# Editing a minibinder against ATP synthase subunit delta

The binder covers a helical surface on ATP synthase subunit delta from Mesorhizobium japonicum. Leucine, phenylalanine and valine side chains form a nonpolar patch there, bordered by arginines, a glutamate and other polar residues.

Target sequence: MAQSSSPISGVAERYAGSLFELALQANSVAKVESDLNSFEAMLAGSSDLTRLINSPVFSGEEQAKAIAAIADKAGITGLTGNFLRVVARNRRLFAVPGMIKAFRQIAAEHRGETAAEVTSAHELTAAQQTELKAALKSVAGKDVAISVTVDPSLLGGLVVKIGSRQIDTSLKTKLNSLKLALKEVG

Starting binder sequence: MKEKYEKLIEEFKKELKEENPDYEKLEKIAKEFFKLAIENVKAGEFTDEIVDYVEEMSRLYKEMLRLRNQ

The predicted pose of the binder on its target:
């Protein structure tokens, strides 16, 4: 997750790191993160958008035009919107999903948090998300920024990935307690 | 434009190597650098080469902050 003193390879991580630094210097990290979350939600809800960013049949110019129009309609303006157009012109749109995840991890670490990716069979209520954050904070030792993806094909409960990708006995115990609490609320 | 980025990085490095760096000057150089990068993103002229420059300045800026806090 967080960049070590050694470079970590990957187009997504390099572009996300660059965007984060620019956002930090422009005092717009929160806005950029919000814009990226909105774009991520659009990807999840649109197979056409997902095809646009992944398909080799579109030219860089076609992708740039399409992304500009989509960003404008979504109210994704300023640094984020301009950055997405740049990514399209550089033929890196395929990496945007990874860029969003990397940006979120970097931003969370900057806030003194650790990033956690959560996959759930069902949508989580606000109360459930709060309890999940508390359980993960207890294990991680610091605040946790969660990103929830709903995957109905998941046969049960939750899948949690924390930036270090460590899962120890303490984490498993806290997650089991959370699963019981979620069932009681559910 | 490449020349501007390289000049700002070299000025930053030169000052950072001094026994007693002028941290106010370093902040000014970094602000100028990132302003240029943000304008390039706005203009749609943000190449992989500029990504490399931003990455380098980010590392230098973090090193500056580390030295200031010693």
């Amino acid at each position: 997750m967080a960049q070590s003193s050694s470079p970590i390879s990957g187009v997504a991580e390099r572009y996300a790191g660059s965007l984060f630094e620019l956002a930090l210097q422009a005092n717009s990290v929160a806005k950029v993160e919000s814009d990226l979350n909105s774009f991520e939600a659009m990807l999840a809800g649109s197979s056409d958008l997902t095809r646009l960013i992944n398909s080799p049949v579109f030219s860089g110019e076609e992708q740039a035009k399409a992304i500009a129009a989509i960003a404008d309609k979504a109210g994704i303006t300023g640094l984020t919107g301009n950055f997405l157009r740049v990514v399209a012109r550089n033929r890196r749109l395929f990496a945007v999903p990874g860029m969003i995840k990397a940006f979120r991890q970097i931003a969370a670490e900057h806030r003194g948090e650790t990033a956690a990716e959560v996959t759930s069979a069902h949508e989580l209520t606000a109360a459930q998300q709060t309890e999940l954050k508390a359980a993960l904070k207890s294990v991680a030792g610091k605040d946790v920024a969660i990103s929830v993806t709903v995957d109905p094909s998941l046969l049960g409960g939750l899948v949690v990935k924390i930036g270090s990708r460590q899962i120890d006995t303490s984490l498993k115990t806290k997650l089991n307690s959370l699963k019981l609490a979620l069932k009681e609320v559910g | 434009m490449k020349e501007k980025y390289e000049k700002l990085i070299e000025e930053f490095k030169k000052e950072l190597k001094e026994e007693n760096p002028d941290y106010e000057k370093l902040e000014k150089i970094a602000k100028e650098f990132f302003k240029l990068a943000i304008e390039n993103v706005k203009a749609g002229e943000f190449t992989d080469e500029i990504v490399d420059y931003v990455e380098e300045m980010s590392r230098l800026y973090k090193e500056m902050l580390r030295l200031r806090n010693q």

The 70-residue binder meets this surface with its second and third helices and the loop between them. All structures and binding changes here come from a computational model, and none is measured. Each mutant adds one edit to the working design, the best so far.

## Aspartate 52 to tryptophan

What happens when a large aromatic group replaces this acid on the binder's third helix?

Prediction: The predicted effect is negative. Asp52 forms a salt bridge with target Arg14, whereas tryptophan finds no stable partner. Losing the charge pair probably accounts for the setback, so Asp52 stays.

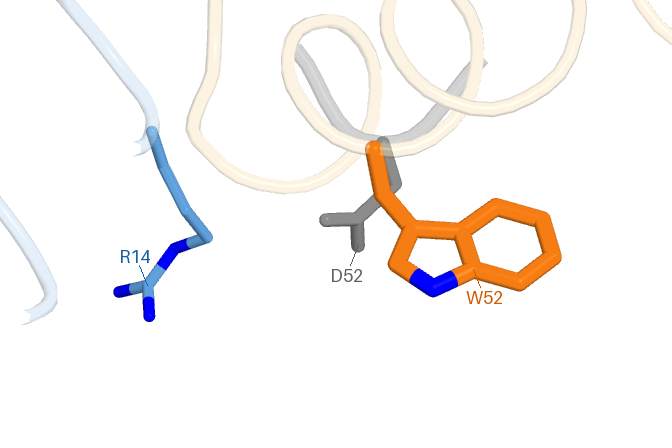
Aspartate 52 to tryptophan beside target Arg14, with the old side chain gray, the new one orange and the target's residues blue. Each close-up shows one of several predicted models, with close polar atoms joined by dashes; the discussion ignores those that don't recur across predictions.

## Tyrosine 61 to histidine

How does a smaller ring fare farther along the third helix?

Prediction: Predicted binding is improved. Tyrosine and histidine both only graze target Gln25, so the contacts do not explain the gain. His61 joins the working design.

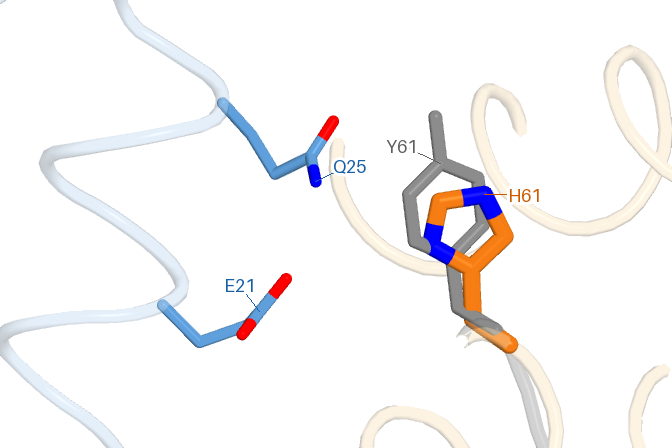
Tyrosine 61 to histidine, with target Glu21 and Gln25.

## Valine 41 to alanine

What follows from trimming this side chain on the second helix?

Prediction: The edit is predicted to impair binding severely. Val41 nestles against target Leu79, Asn82 and Phe83, while alanine offers only a backbone hydrogen bond to Asn82. Binder Phe46 picks up Phe83, but a methyl group apparently leaves the patch underfilled. Val41 is kept.

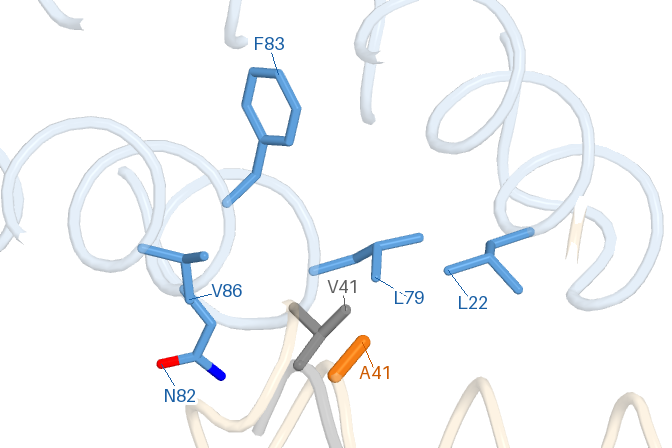
Valine 41 to alanine among target Leu22, Leu79, Asn82, Phe83 and Val86.

## Phenylalanine 34 to tyrosine

Does adding a hydroxyl to this second-helix ring matter?

Prediction: Predicted binding is reduced. Phe34 lies against target Glu21 and Gln25, and tyrosine keeps only Gln25. The hydroxyl may shift how the ring sits. Phe34 remains.

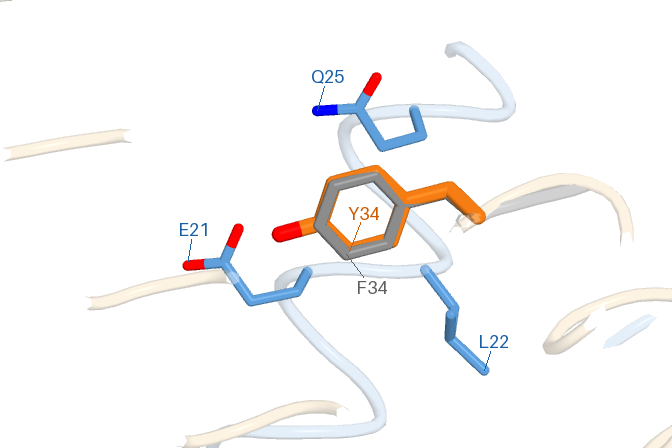
Phenylalanine 34 to tyrosine near target Glu21, Leu22 and Gln25.

## Phenylalanine 46 to methionine

What does a flexible side chain do in place of the loop's aromatic ring?

Prediction: This edit is predicted to be deleterious. Phe46 covers target Ser18, Leu22 and Val86 and makes a backbone hydrogen bond to Asn90. Methionine retains only Val86 and reaches target Phe83, which binder Val41 no longer touches. The broad, rigid ring seems the better fit, and it stays.

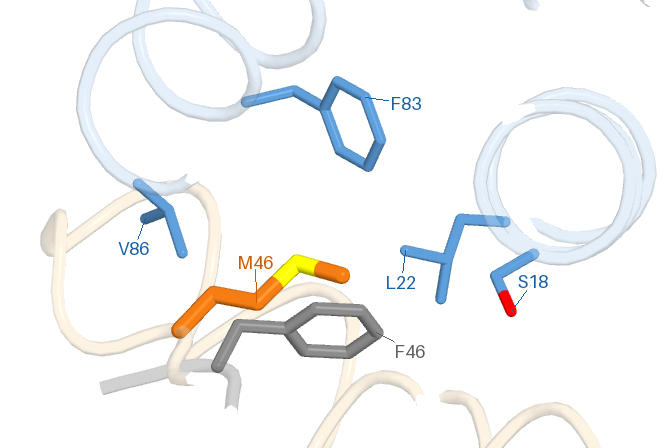
Phenylalanine 46 to methionine, with target Ser18, Leu22, Phe83 and Val86.

## Serine 58 to histidine

How does the third helix respond to a larger polar residue here?

Prediction: The predicted effect is strongly negative. Ser58 rests against target Glu21 and hydrogen-bonds to it. The mutant cannot be placed reliably on the target, so crowding by histidine is only a possible explanation. Ser58 is retained.

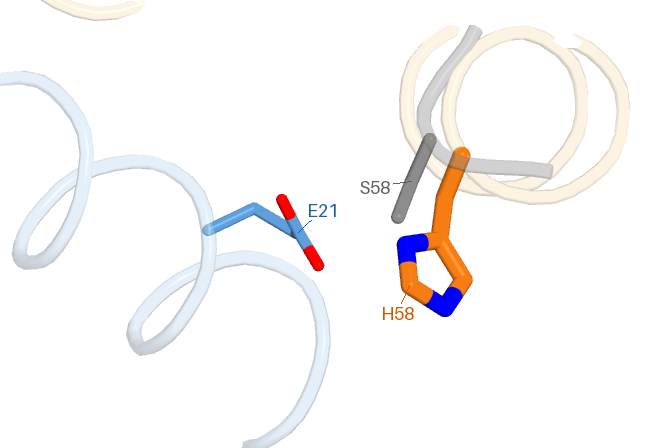
Serine 58 to histidine beside target Glu21.

## Valine 51 to isoleucine

What difference does an extra carbon make at this third-helix position?

Prediction: The edit is predicted to improve binding. Isoleucine preserves valine's contacts with target Arg14 and Tyr15 and extends to Ser18, suggesting that it fills spare room. Elsewhere, binder Lys42 now meets target Asn82, and binder Phe46 meets target Phe83. The working design carries Ile51 forward alongside His61.

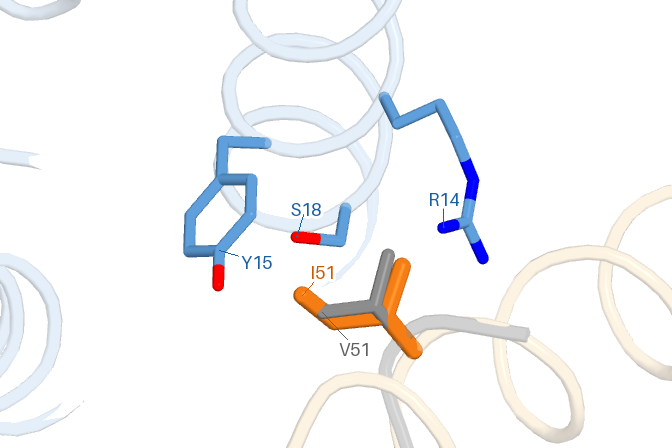
Valine 51 to isoleucine, with target Arg14, Tyr15 and Ser18.

## Phenylalanine 34 to tyrosine, with Ile51 present

How does this edit fare in the updated working design?

Prediction: It is again predicted to impair binding. Here Phe34 contacts only target Gln25, and tyrosine adds Leu22, but binder Phe46 loses target Phe83. An added contact need not mean a better overall fit. Phe34 stays.

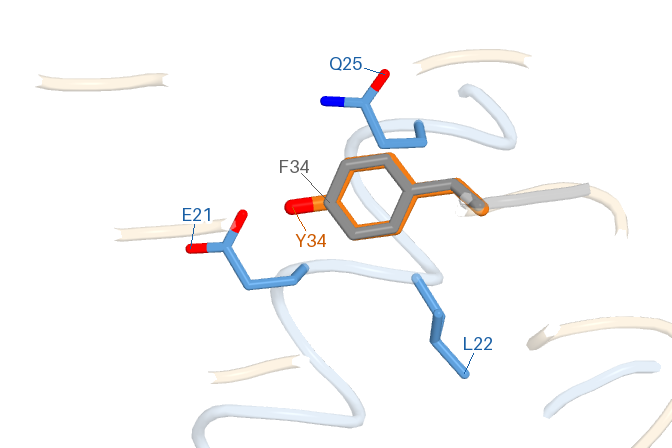
Phenylalanine 34 to tyrosine, with target Glu21, Leu22 and Gln25.

## Glutamate 55 to tyrosine

What comes of exchanging this third-helix acid for a polar aromatic residue?

Prediction: Predicted binding is sharply reduced. Glu55 forms a salt bridge with target Arg14. Tyrosine instead leans on Arg14, hydrogen-bonds to target Glu13 and makes a backbone hydrogen bond to target Ser18. Meanwhile, binder Ile38, Val41 and Lys42 lose target Leu22, Phe83 and Asn82, respectively. The new bonds seemingly cannot repay the lost charge pair and packing, so Glu55 is kept.

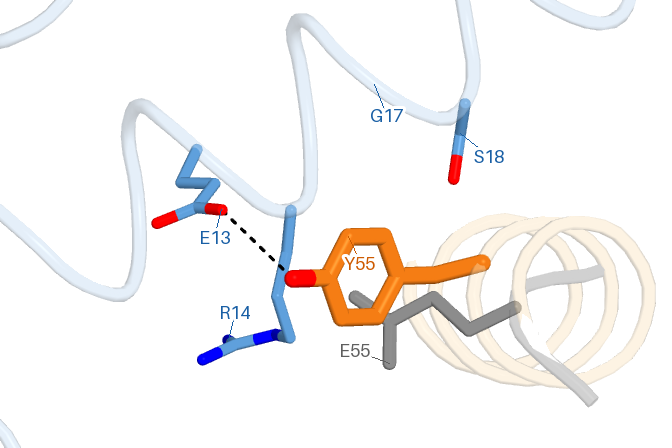
Glutamate 55 to tyrosine among target Glu13, Arg14, Gly17 and Ser18.

## Alanine 37 to leucine

What does more nonpolar bulk do on the second helix?

Prediction: The edit is predicted to be highly deleterious. Ala37 only brushes target Leu22, and leucine presses against it. However, binder Val41, Lys42 and Ile51 lose target Phe83, Asn82 and Ser18, respectively, as though leucine wedges the surfaces apart. Ala37 remains.

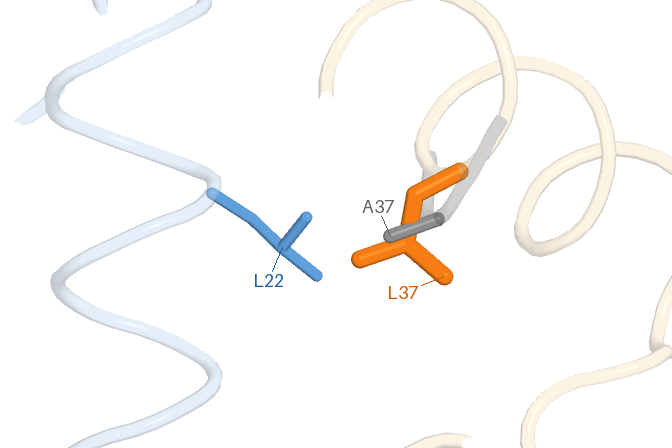
Alanine 37 to leucine beside target Leu22.

## Lysine 42 to alanine

What if this long, charged side chain on the second helix is cut back?

Prediction: Predicted binding is essentially unchanged. Lysine's contact with target Asn82 gives way to a backbone hydrogen bond to target Arg85. The trade appears even, and the working design keeps Lys42.

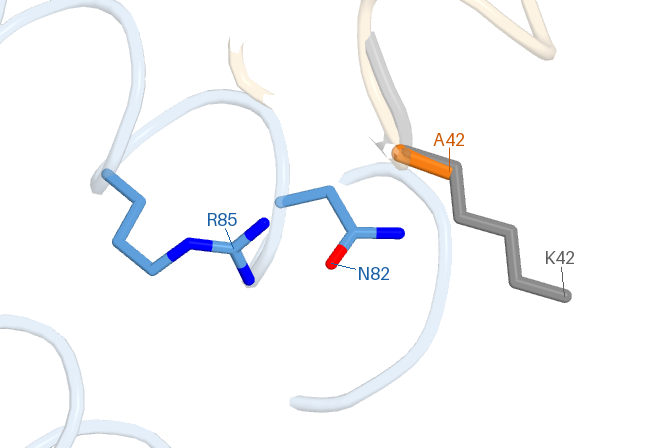
Lysine 42 to alanine, with target Asn82 and Arg85.

## Lysine 42 to threonine

How does a short, branched, polar residue do at the same position?

Prediction: The edit is predicted to be roughly neutral. Threonine scarcely reaches target Asn82, suggesting that lysine's contact there contributes little. Lys42 stays.

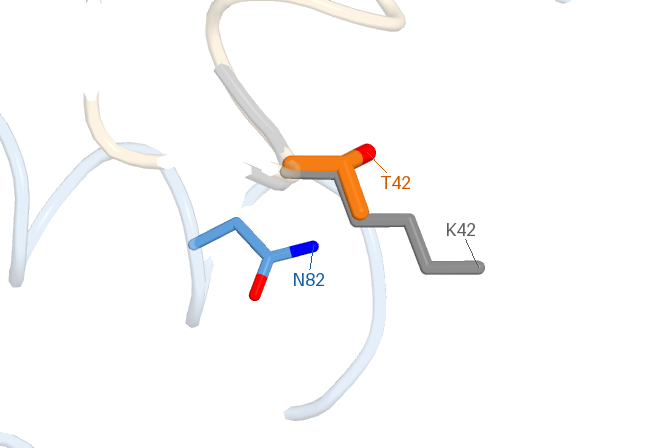
Lysine 42 to threonine beside target Asn82.

## Isoleucine 38 to valine

What difference does removing a carbon make at this second-helix position?

Prediction: Predicted binding is greatly reduced. Both residues contact target Leu22. Binder Lys42 loses target Asn82, but that contact appears dispensable, so the contacts do not explain so large a drop. Valine may fit less snugly. Ile38 is retained.

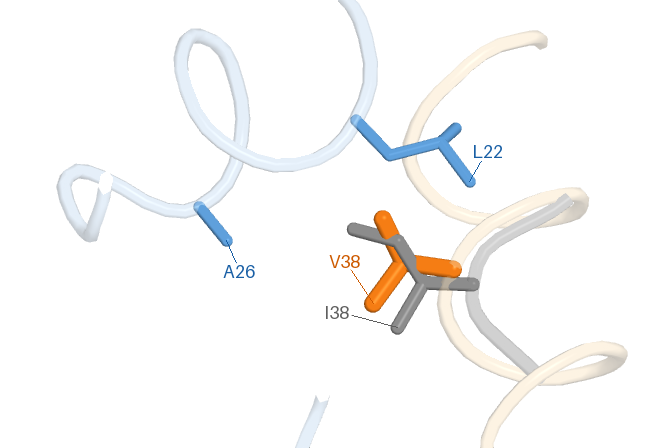
Isoleucine 38 to valine near target Leu22 and Ala26.

## Isoleucine 38 to tyrosine

What about a larger, aromatic side chain there?

Prediction: The predicted effect is strongly negative. Tyrosine gives up isoleucine's contact with target Leu22 and settles on target Leu79, which binder Val41 loses. Together with the valine mutant, this suggests a space closely matched to isoleucine, which stays.

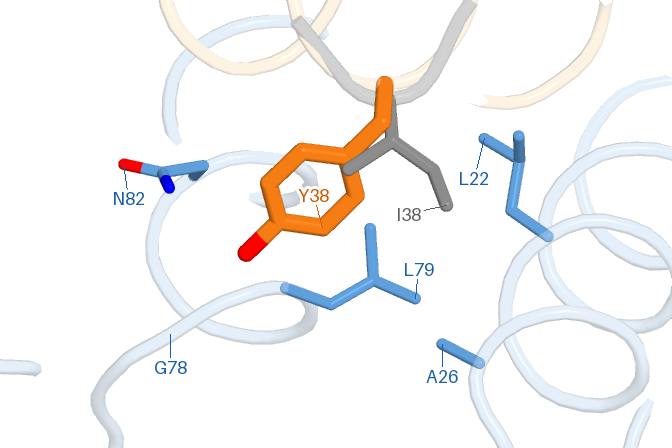
Isoleucine 38 to tyrosine among target Leu22, Ala26, Gly78, Leu79 and Asn82.

## Phenylalanine 34 to serine

What happens when a small polar group replaces this second-helix ring?

Prediction: The edit is predicted to impair binding. Serine keeps the contact with target Gln25, and binder Ala37 gains target Leu22, but binder Phe46 loses target Phe83. Phenylalanine may seat the helix better than either serine or tyrosine does, and it is kept.

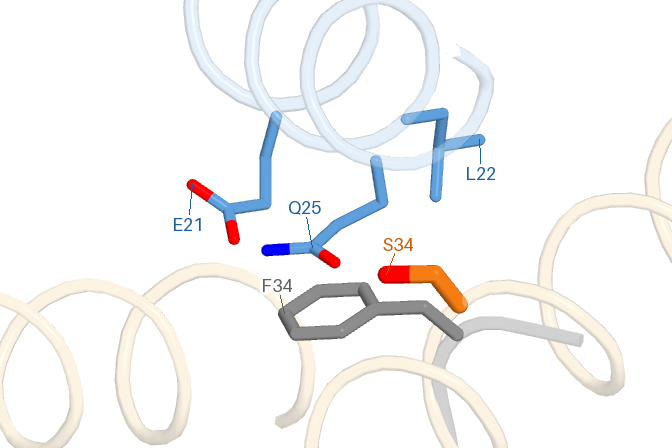
Phenylalanine 34 to serine, with target Glu21, Leu22 and Gln25.

## The final design

The best design combines tyrosine 61 to histidine with valine 51 to isoleucine. Its predicted binding is greatly improved over the start, and its interface is modelled with confidence.

Final sequence: MKEKYEKLIEEFKKELKEENPDYEKLEKIAKEFFKLAIENVKAGEFTDEIIDYVEEMSRLHKEMLRLRNQ

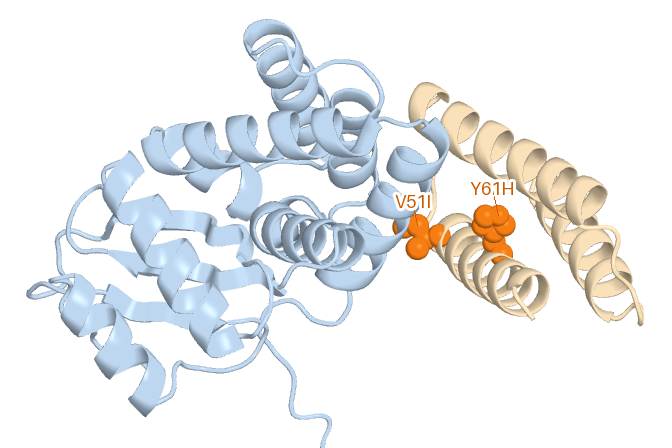
The whole final complex, with the target pale blue, the binder pale orange and the edited side chains, His61 and Ile51, as orange spheres.

## What this target wants from a binder

The predictions favor closely fitted nonpolar side chains over target Leu22, Leu79, Phe83 and Val86, supplied by binder Ile38, Val41 and Phe46. They also favor phenylalanine at binder position 34, and isoleucine at 51 against target Arg14, Tyr15 and Ser18.

Around that patch, they favor acids at binder positions 52 and 55 to pair with target Arg14, and a small hydrogen-bonding residue at 58 facing target Glu21. Binder Asp48 pairs with target Arg92 and binder Lys62 with target Glu21, though neither position is tested. On the binder's margin, histidine is preferred to tyrosine at 61 for unclear reasons, and position 42 tolerates alanine or threonine.

The binder changes to avoid, by these predictions, are shrinking Ile38 or Val41, adding bulk at 37, 38 or 58, replacing Phe34 or Phe46, and trading Asp52 or Glu55 for an aromatic ring.